# Designing a minibinder for a CBS domain protein

The target was a CBS domain protein from Gammaproteobacteria.

Target sequence: MQTAADIMTKNLVTLPLTASLKDAHAITRDKGIRHLPIMEGEQFVGMLTQKRMMGAVINLLATYGANALERREGQTPVRELVEVDCATVTPDTPLLAVTDFFLKHRHGCLPVVDENGKLVGMLTSSDFVRLCRNLLASLA

Starting binder sequence: SLRMRILDDLLDEIFDLFLDDSEEGIKRQKEIRKKVKKMGRKSMLEAVLELKKIYEEKEAEEENQ

Co-folded model of the target and the binder:
């Protein structure tokens, strides 16, 4: 039976809890990342979503204007924006259980966190599309 | 200008979030960008409020699919 570890993305871009909204915004803009894991040392703290970040950027822009935006982004710690109450799975979680999450959250992502609290991978719907493609190719 | 670049960047990020690569989606995105940038030349606040509205509408559409 396949588990989260079998298909998860391991090459993760993360930010420390001490980073700023400016740092997060630059990464999401430059790399197209929608969900950014936030770390304290090696411990997974939570997720910063592009949705939450965009809301914060838009509010700063509305409040302070274009000329102050970059400075205000640099003054906003990601600690204020991180979602600590996000769902996670373990590397041993069966993929069938993971699919239940993605049937309810089409564009979400699911951090894979080990028993020590370390982030070891990430799952998105794209991982399942890739799995499906590989299975279909094997039927040729 | 700085205002136009910021608006373009935010629009790019919003359109990437909701991905619509169809011919109609691309045409609509171009029309939205033109509208928002025109608003931003007159009032950055009005452009930002329109961005917020677009974002919220796209989010609601995603939840209904």
């Amino acid at each position: 039976m396949q588990t989260a570890a079998d298909i998860m993305t391991k090459n993760l871009v993360t930010l420390p809890l001490t980073a700023s909204l400016k740092d997060a915004h630059a990464i999401t803009r430059d790399k197209g990342i929608r969900h950014l894991p936030i770390m304290e040392g090696e411990q997974f703290v939570g997720m910063l979503t592009q949705k939450r970040m965009m809301g914060a950027v838009i509010n700063l822009l509305a409040t302070y204007g274009a000329n102050a935006l970059e400075r205000r982004e640099g003054q906003t710690p990601v600690r204020e924006l991180v979602e600590v109450d996000c769902a996670t799975v373990t590397p041993d979680t069966p993929l069938l259980a993971v699919t239940d999450f993605f049937l309810k959250h089409r564009h979400g992502c699911l951090p894979v966190v080990d028993e020590n609290g370390k982030l070891v991978g990430m799952l998105t719907s794209s991982d399942f599309v890739r799995l499906c493609r590989n299975l279909l190719a094997s039927l040729a | 200008s700085l205002r136009m670049r910021i608006l373009d960047d935010l629009l790019d990020e919003i359109f990437d979030l909701f991905l619509d690569d169809s011919e109609e989606g691309i045409k609509r995105q171009k029309e939205i960008r033109k509208k928002v940038k025109k608003m931003g030349r007159k009032s950055m606040l009005e452009a930002v409020l329109e961005l917020k509205k677009i974002y919220e509408e796209k989010e609601a559409e995603e939840e209904n699919q």

All structures and effects described here were predicted by computation, and none was measured in an experiment.

## The binder's tail and its first and third helices

The first design made the mutation Q65L at the binder's C-terminus, where glutamine only grazed the target's R106. Predicted binding was essentially unchanged, and the starting design remained the parent sequence. Leucine rested against R106, while the binder's E13 lost its packing on the target's R29.

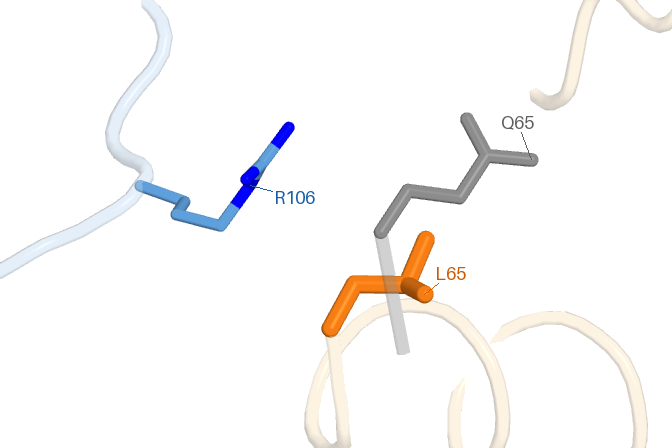
Q65L beside the target's R106, with the old side chain in gray, the new one in orange and target residues in blue. These views use one predicted model apiece and draw its polar contacts as dashes; only those that persist from model to model count as bonds in the text.

I6Q+L17K altered both ends of the binder's first helix. I6 had lain against the target's L61, A66 and L69, while L17 had touched R34 and Q50 and made a backbone hydrogen bond with R34. The pair was predicted to weaken binding and was discarded. No reliable bound arrangement emerged. Glutamine may have suited the nonpolar patch poorly, or lysine may have been repelled by R34.

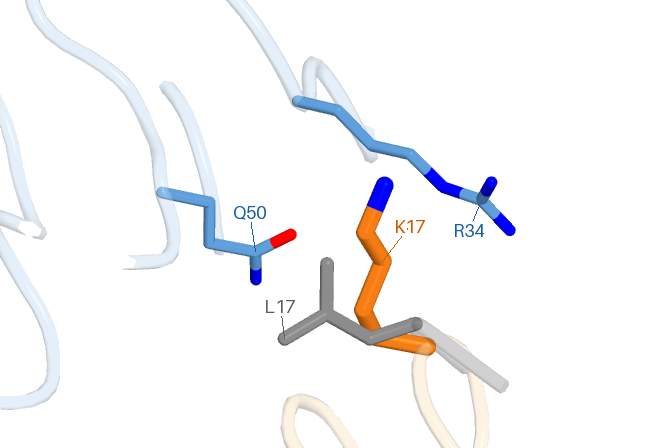
L17K, overlaid on the earlier design's pose, with the target's R34 and Q50.

M44F+E62D changed the third helix, where M44 leaned on the target's L61 and E62 hardly reached its H107. This design was a better predicted binder and became the parent sequence. F44 covered the target's A66 as well as L61, and D62 formed a salt bridge with its K51. Elsewhere, the binder's E13 exchanged packing for a salt bridge with the target's R29, and its F18 settled against K51. Either broader nonpolar contact or charge pairing could have supplied the gain.

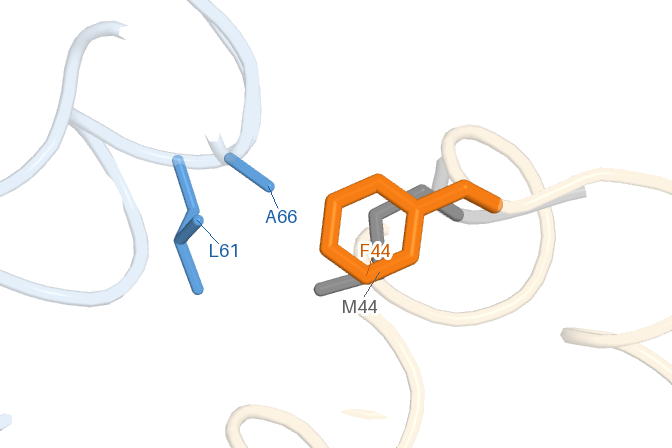
M44F with the target's L61 and A66.

L17M+F44I replaced the leucine lying against the target's Q50 and K51, with its backbone bond to R34, and the phenylalanine over L61 and A66. Predicted binding held steady, and neither mutation was kept. M17 touched the target's Q50 and M54 without the R34 bond, I44 only brushed L61, and several neighboring contacts shifted. Both sites apparently tolerated other hydrophobic residues, although opposing effects could have cancelled.

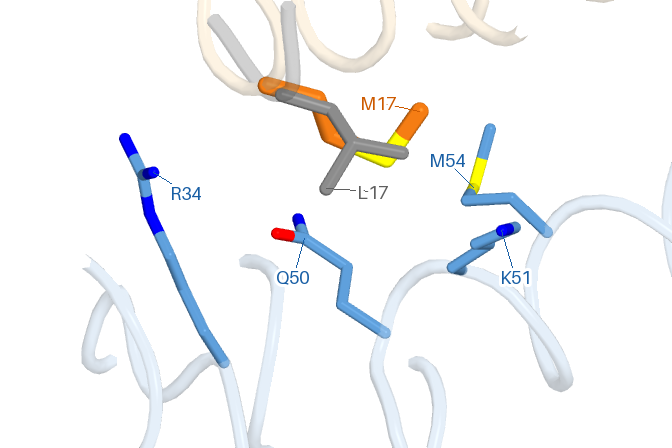
L17M with the target's R34, Q50, K51 and M54.

## Around the target's R34, R29 and K51

D16E lengthened a first-helix residue that held the target's R34 through a salt bridge and a backbone hydrogen bond. The mutation was expected neither to help nor to hurt, and D16 stayed. Glutamate made no lasting contact, so this pairing seemed dispensable.

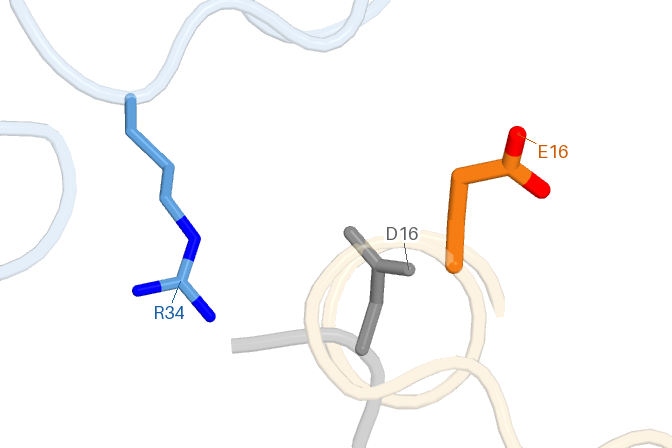
D16E with the target's R34.

On the same helix, D9F put an aromatic ring in place of an aspartate that lay against the target's R29 and formed a salt bridge with it. The result was a poorer predicted binder and was set aside. F9 leaned on the target's H25, while the binder's E13 lost its bonds to H25 and R29 and hydrogen-bonded to Q50 instead. A rigid, bulky ring may have fitted badly along this polar edge.

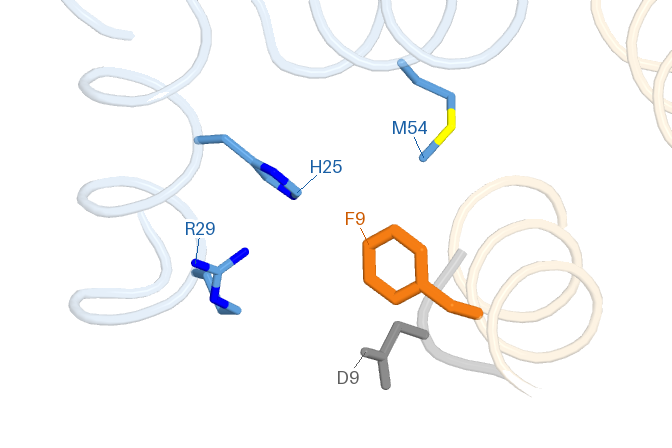
D9F with the target's H25, R29 and M54.

D62E restored the original glutamate where aspartate had paired with the target's K51. Predicted binding was about the same, and the parent sequence kept D62. E62 found no steady partner. Since the salt bridge could go at no evident cost, M44F was the likelier source of the earlier gain.

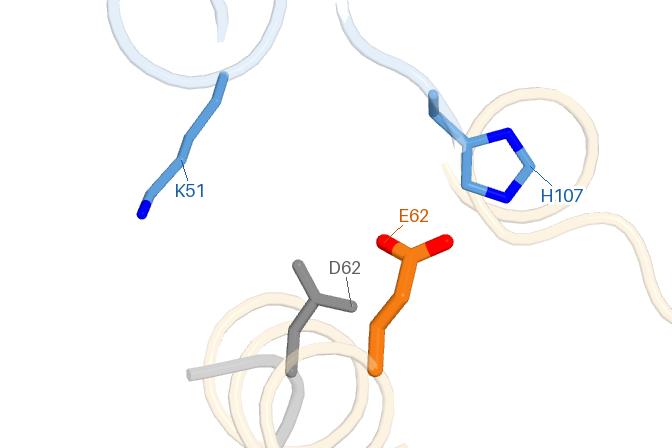
D62E with the target's K51 and H107.

E13R reversed the charge of a residue that hydrogen-bonded to the target's H25, paired with R29 and touched M54. No appreciable change in binding was predicted, and E13 was retained. Arginine still touched M54 and hydrogen-bonded to the target's T28, while the binder's I14 reached M54 and its L19 reached H107. These contacts may have offset the losses, which included some packing by the binder's L17 and F18. The result also suggested that losing E13's bonds did not by itself explain D9F.

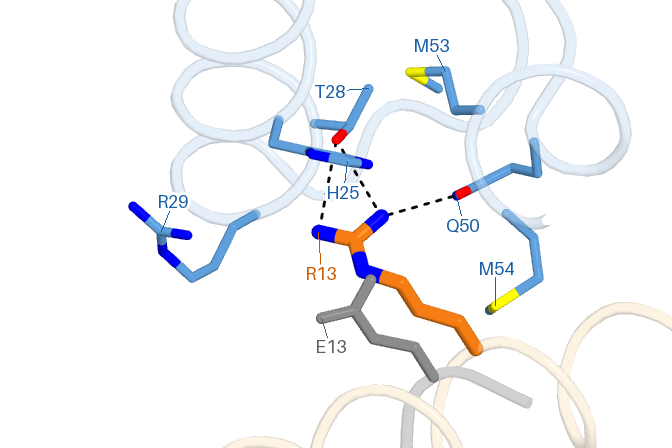
E13R with the target's H25, T28, R29 and M54 among the residues drawn.

E13P+L17D replaced that same glutamate together with the leucine beside the target's R34, Q50 and K51. Predicted binding was weaker, and the design was dropped. The binder could not be placed with confidence. Proline lacks the backbone NH needed within a helix, and aspartate offers little nonpolar surface, so either might have been responsible.

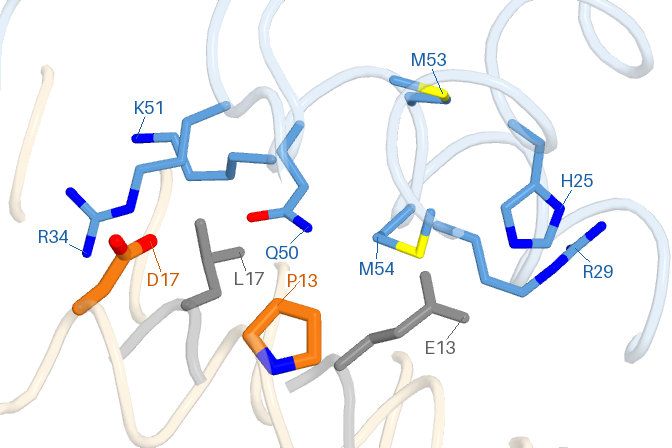
E13P+L17D with the target's H25, R29, R34, Q50, K51 and M54 among the residues drawn.

## Along the target helix from K51 to N67

K52L changed a third-helix lysine that rested on the target's I58. This single mutation was predicted to weaken binding greatly and was rejected. No dependable complex was obtained. Leucine might seem a natural partner for isoleucine, so the packing contact did not explain the result. Lysine combines a long nonpolar stem with a charged tip, and with the target's N59 nearby, the site may have needed both.

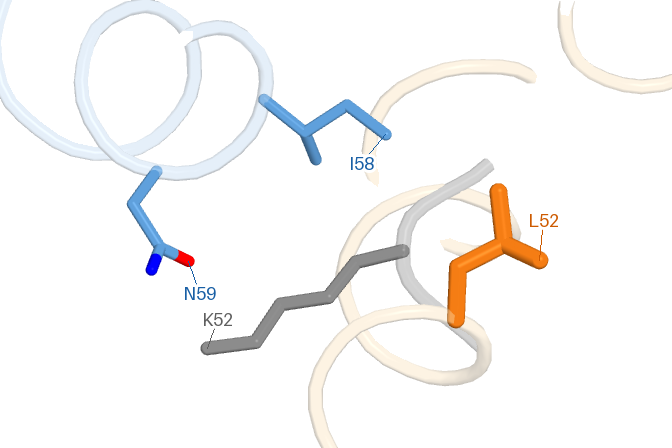
K52L, overlaid on the earlier design's pose, with the target's I58 and N59.

F18W enlarged the ring in the loop after the binder's first helix, where phenylalanine touched the target's K51. The design was an equivalent predicted binder and was not adopted. Tryptophan made no persistent contact, although the binder's neighboring L19 came to lie on the target's R34. The loop appeared able to trade one contact for another.

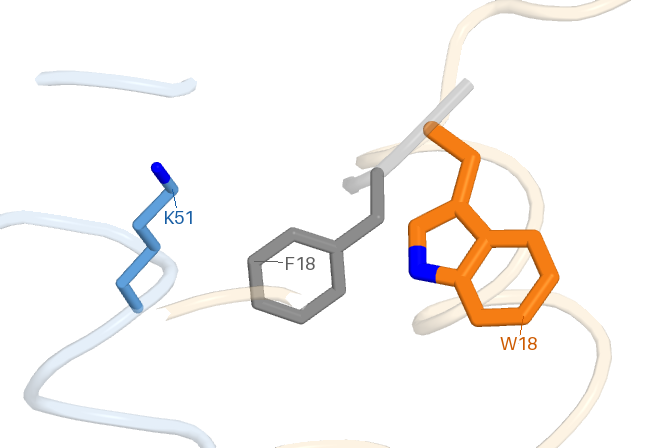
F18W with the target's K51.

L10V shortened a first-helix side chain that lay against the target's M54. Predicted binding was stronger, and the mutation entered the parent sequence. Valine now packed against the target's I58. It generally favors helices less than leucine does, so the advantage probably came from fit, with a compact side chain seating better against this hydrophobic surface.

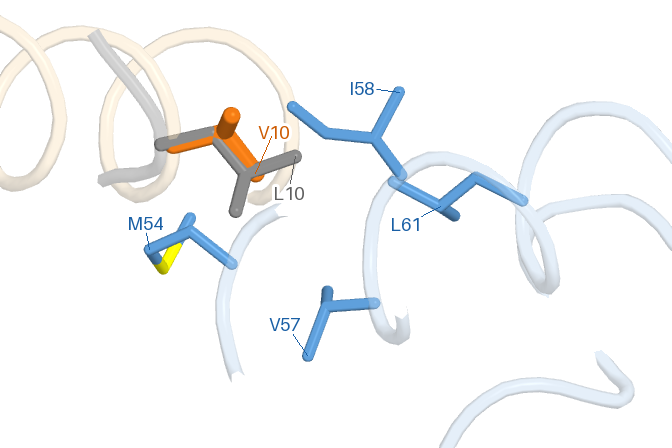
L10V with the target's M54, V57, I58 and L61.

E59D shortened a third-helix acid that by then scarcely touched the target's K51. It had no clear effect on predicted binding, and E59 remained. Aspartate both packed against K51 and formed a salt bridge with it. As at binder position 62, pairing with this lysine counted for little, perhaps because water competes well for exposed charges.

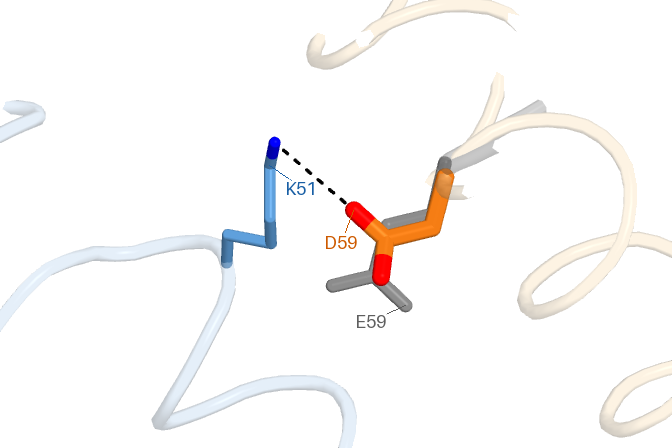
E59D with the target's K51.

Near the binder's N-terminus, L2F replaced a leucine that sat on the target's A66 and N67. Predicted binding stayed level, so L2 was kept. Phenylalanine touched the same residues, and its extra bulk evidently found nothing more to cover.

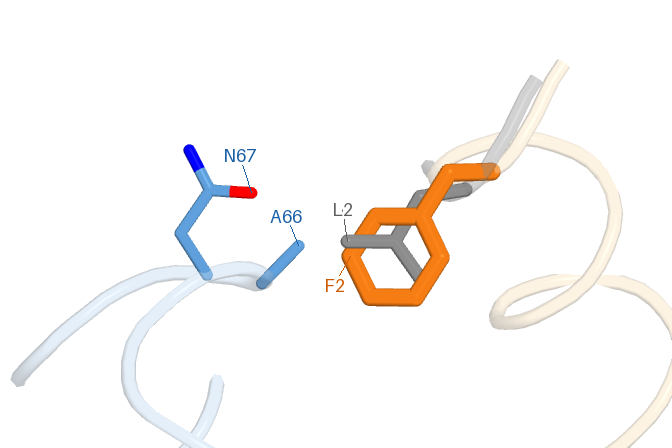
L2F with the target's A66 and N67.

Y55F removed the hydroxyl from a third-helix tyrosine that lay over the target's G55 and I58 and hydrogen-bonded to the backbone of K51. The mutation was predicted to strengthen binding and was carried forward. Phenylalanine spread across the target's K51, M54, G55 and I58, and the binder's E13 regained packing on R29. Glycine has no side chain and leaves room for a flat ring on a helix surface. Without a hydroxyl to satisfy, the ring probably settled there more fully, outweighing the lost hydrogen bond.

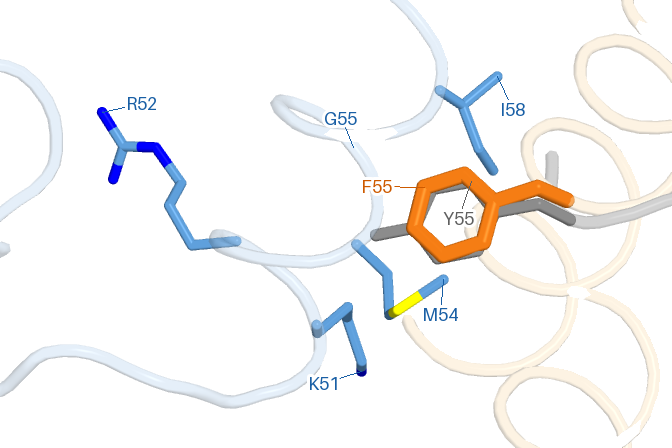
Y55F with the target's K51, R52, M54, G55 and I58.

## The hydrophobic patch and its margins

L2M+D9E changed the leucine on the target's A66 and N67 and an aspartate that no longer had a stable partner. The pair left predicted binding much as it was and was not retained. Methionine preserved leucine's contacts, and glutamate just reached the target's R29, so the interface changed little.

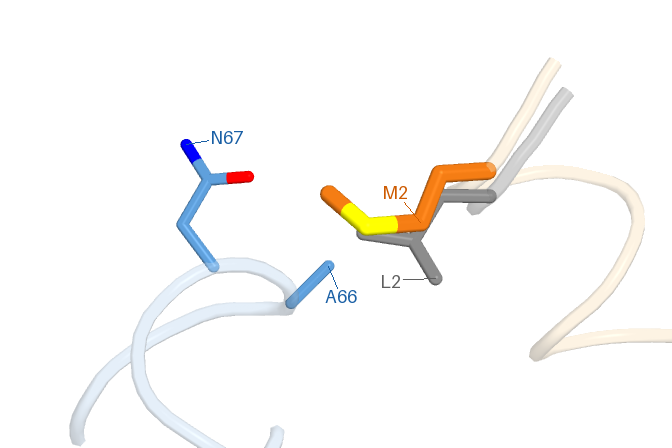
L2M with the target's A66 and N67.

V10Y+L17H introduced rings in place of the valine, now touching the target's M54 and I58, and the leucine beside R34, Q50 and K51. This design was a far poorer predicted binder and was abandoned. Its position on the target was uncertain. Tyrosine may have overcrowded a site where valine had outperformed leucine, but histidine was not tested alone and could also have contributed.

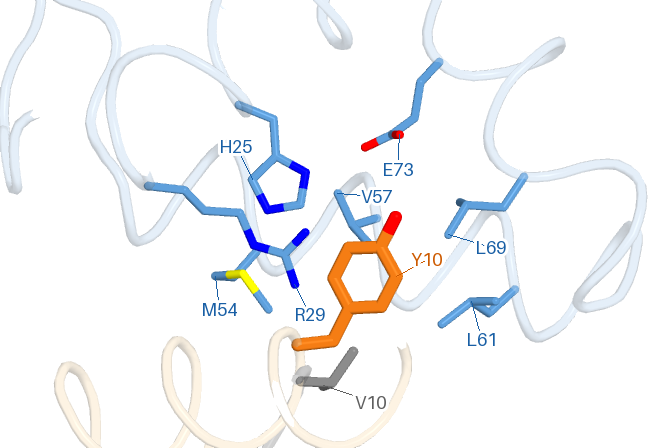
V10Y, overlaid on the earlier design's pose, with the target's M54, V57, L61 and L69 among the residues drawn.

L45H made a third-helix contact with the target's A62 more polar. Predicted binding showed no real difference, and leucine stayed. Histidine only skimmed A62, suggesting that this contact was peripheral.

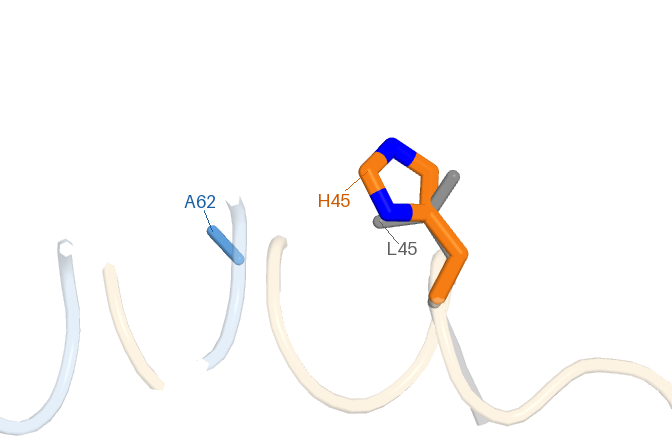
L45H with the target's A62.

D9M replaced the first-helix aspartate that lacked a steady target contact. It was expected to leave binding unaffected and was not taken up. Methionine lay against the target's H25 and R29. Its flexible chain may have been easier to accommodate than phenylalanine's ring, although the two were tested in different parent sequences.

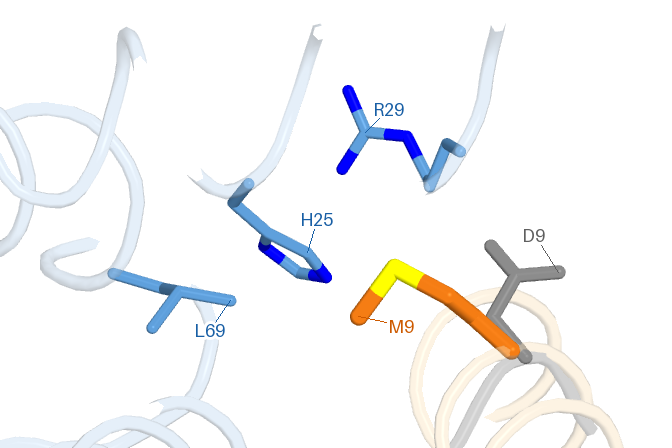
D9M with the target's H25, R29 and L69.

## What the target wanted from a binder

The best design combined L10V+M44F+Y55F+E62D. It was a far better predicted binder than the starting design, and its interface was modelled with confidence.

Final binder sequence: SLRMRILDDVLDEIFDLFLDDSEEGIKRQKEIRKKVKKMGRKSFLEAVLELKKIFEEKEAEDENQ

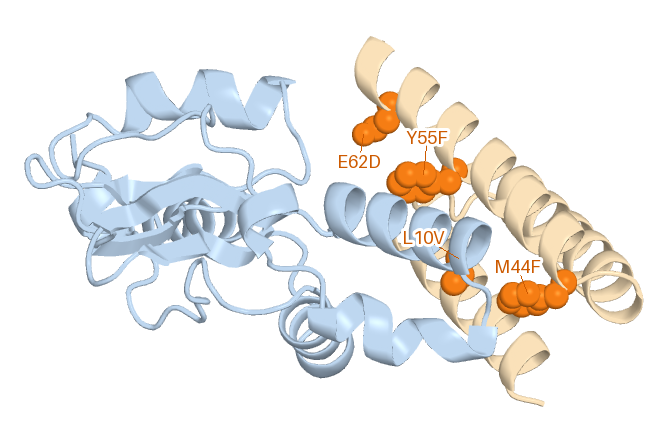
The final complex, with the target in pale blue, the binder in pale orange and side chains that differ from the start as orange spheres.

The predictions favored well-fitted nonpolar contact along the target's M54, G55, I58, L61 and A66. On the binder, this meant a compact valine at position 10, a ring without a hydroxyl at 55 and probably phenylalanine at 44, although isoleucine was tolerated there alongside L17M. They also favored keeping K52, which in the final model lay on the target's I58 and hydrogen-bonded to N59. The binder's I6 and V48 completed the hydrophobic face, though I6 was never changed alone and V48 was never changed at all.

At binder position 17, leucine or methionine appeared suitable. Every design with a polar or charged residue there was a poorer predicted binder, but each carried a second mutation. Binder positions 2, 18 and 45 were more forgiving, and individual salt bridges to the target's R29, R34 and K51 made little predicted difference.

The predictions argued against leucine at binder position 52 and phenylalanine at 9. Less certainly, because these came in pairs, they disfavored a polar residue at 6, a bulky ring at 10 and proline within the first helix.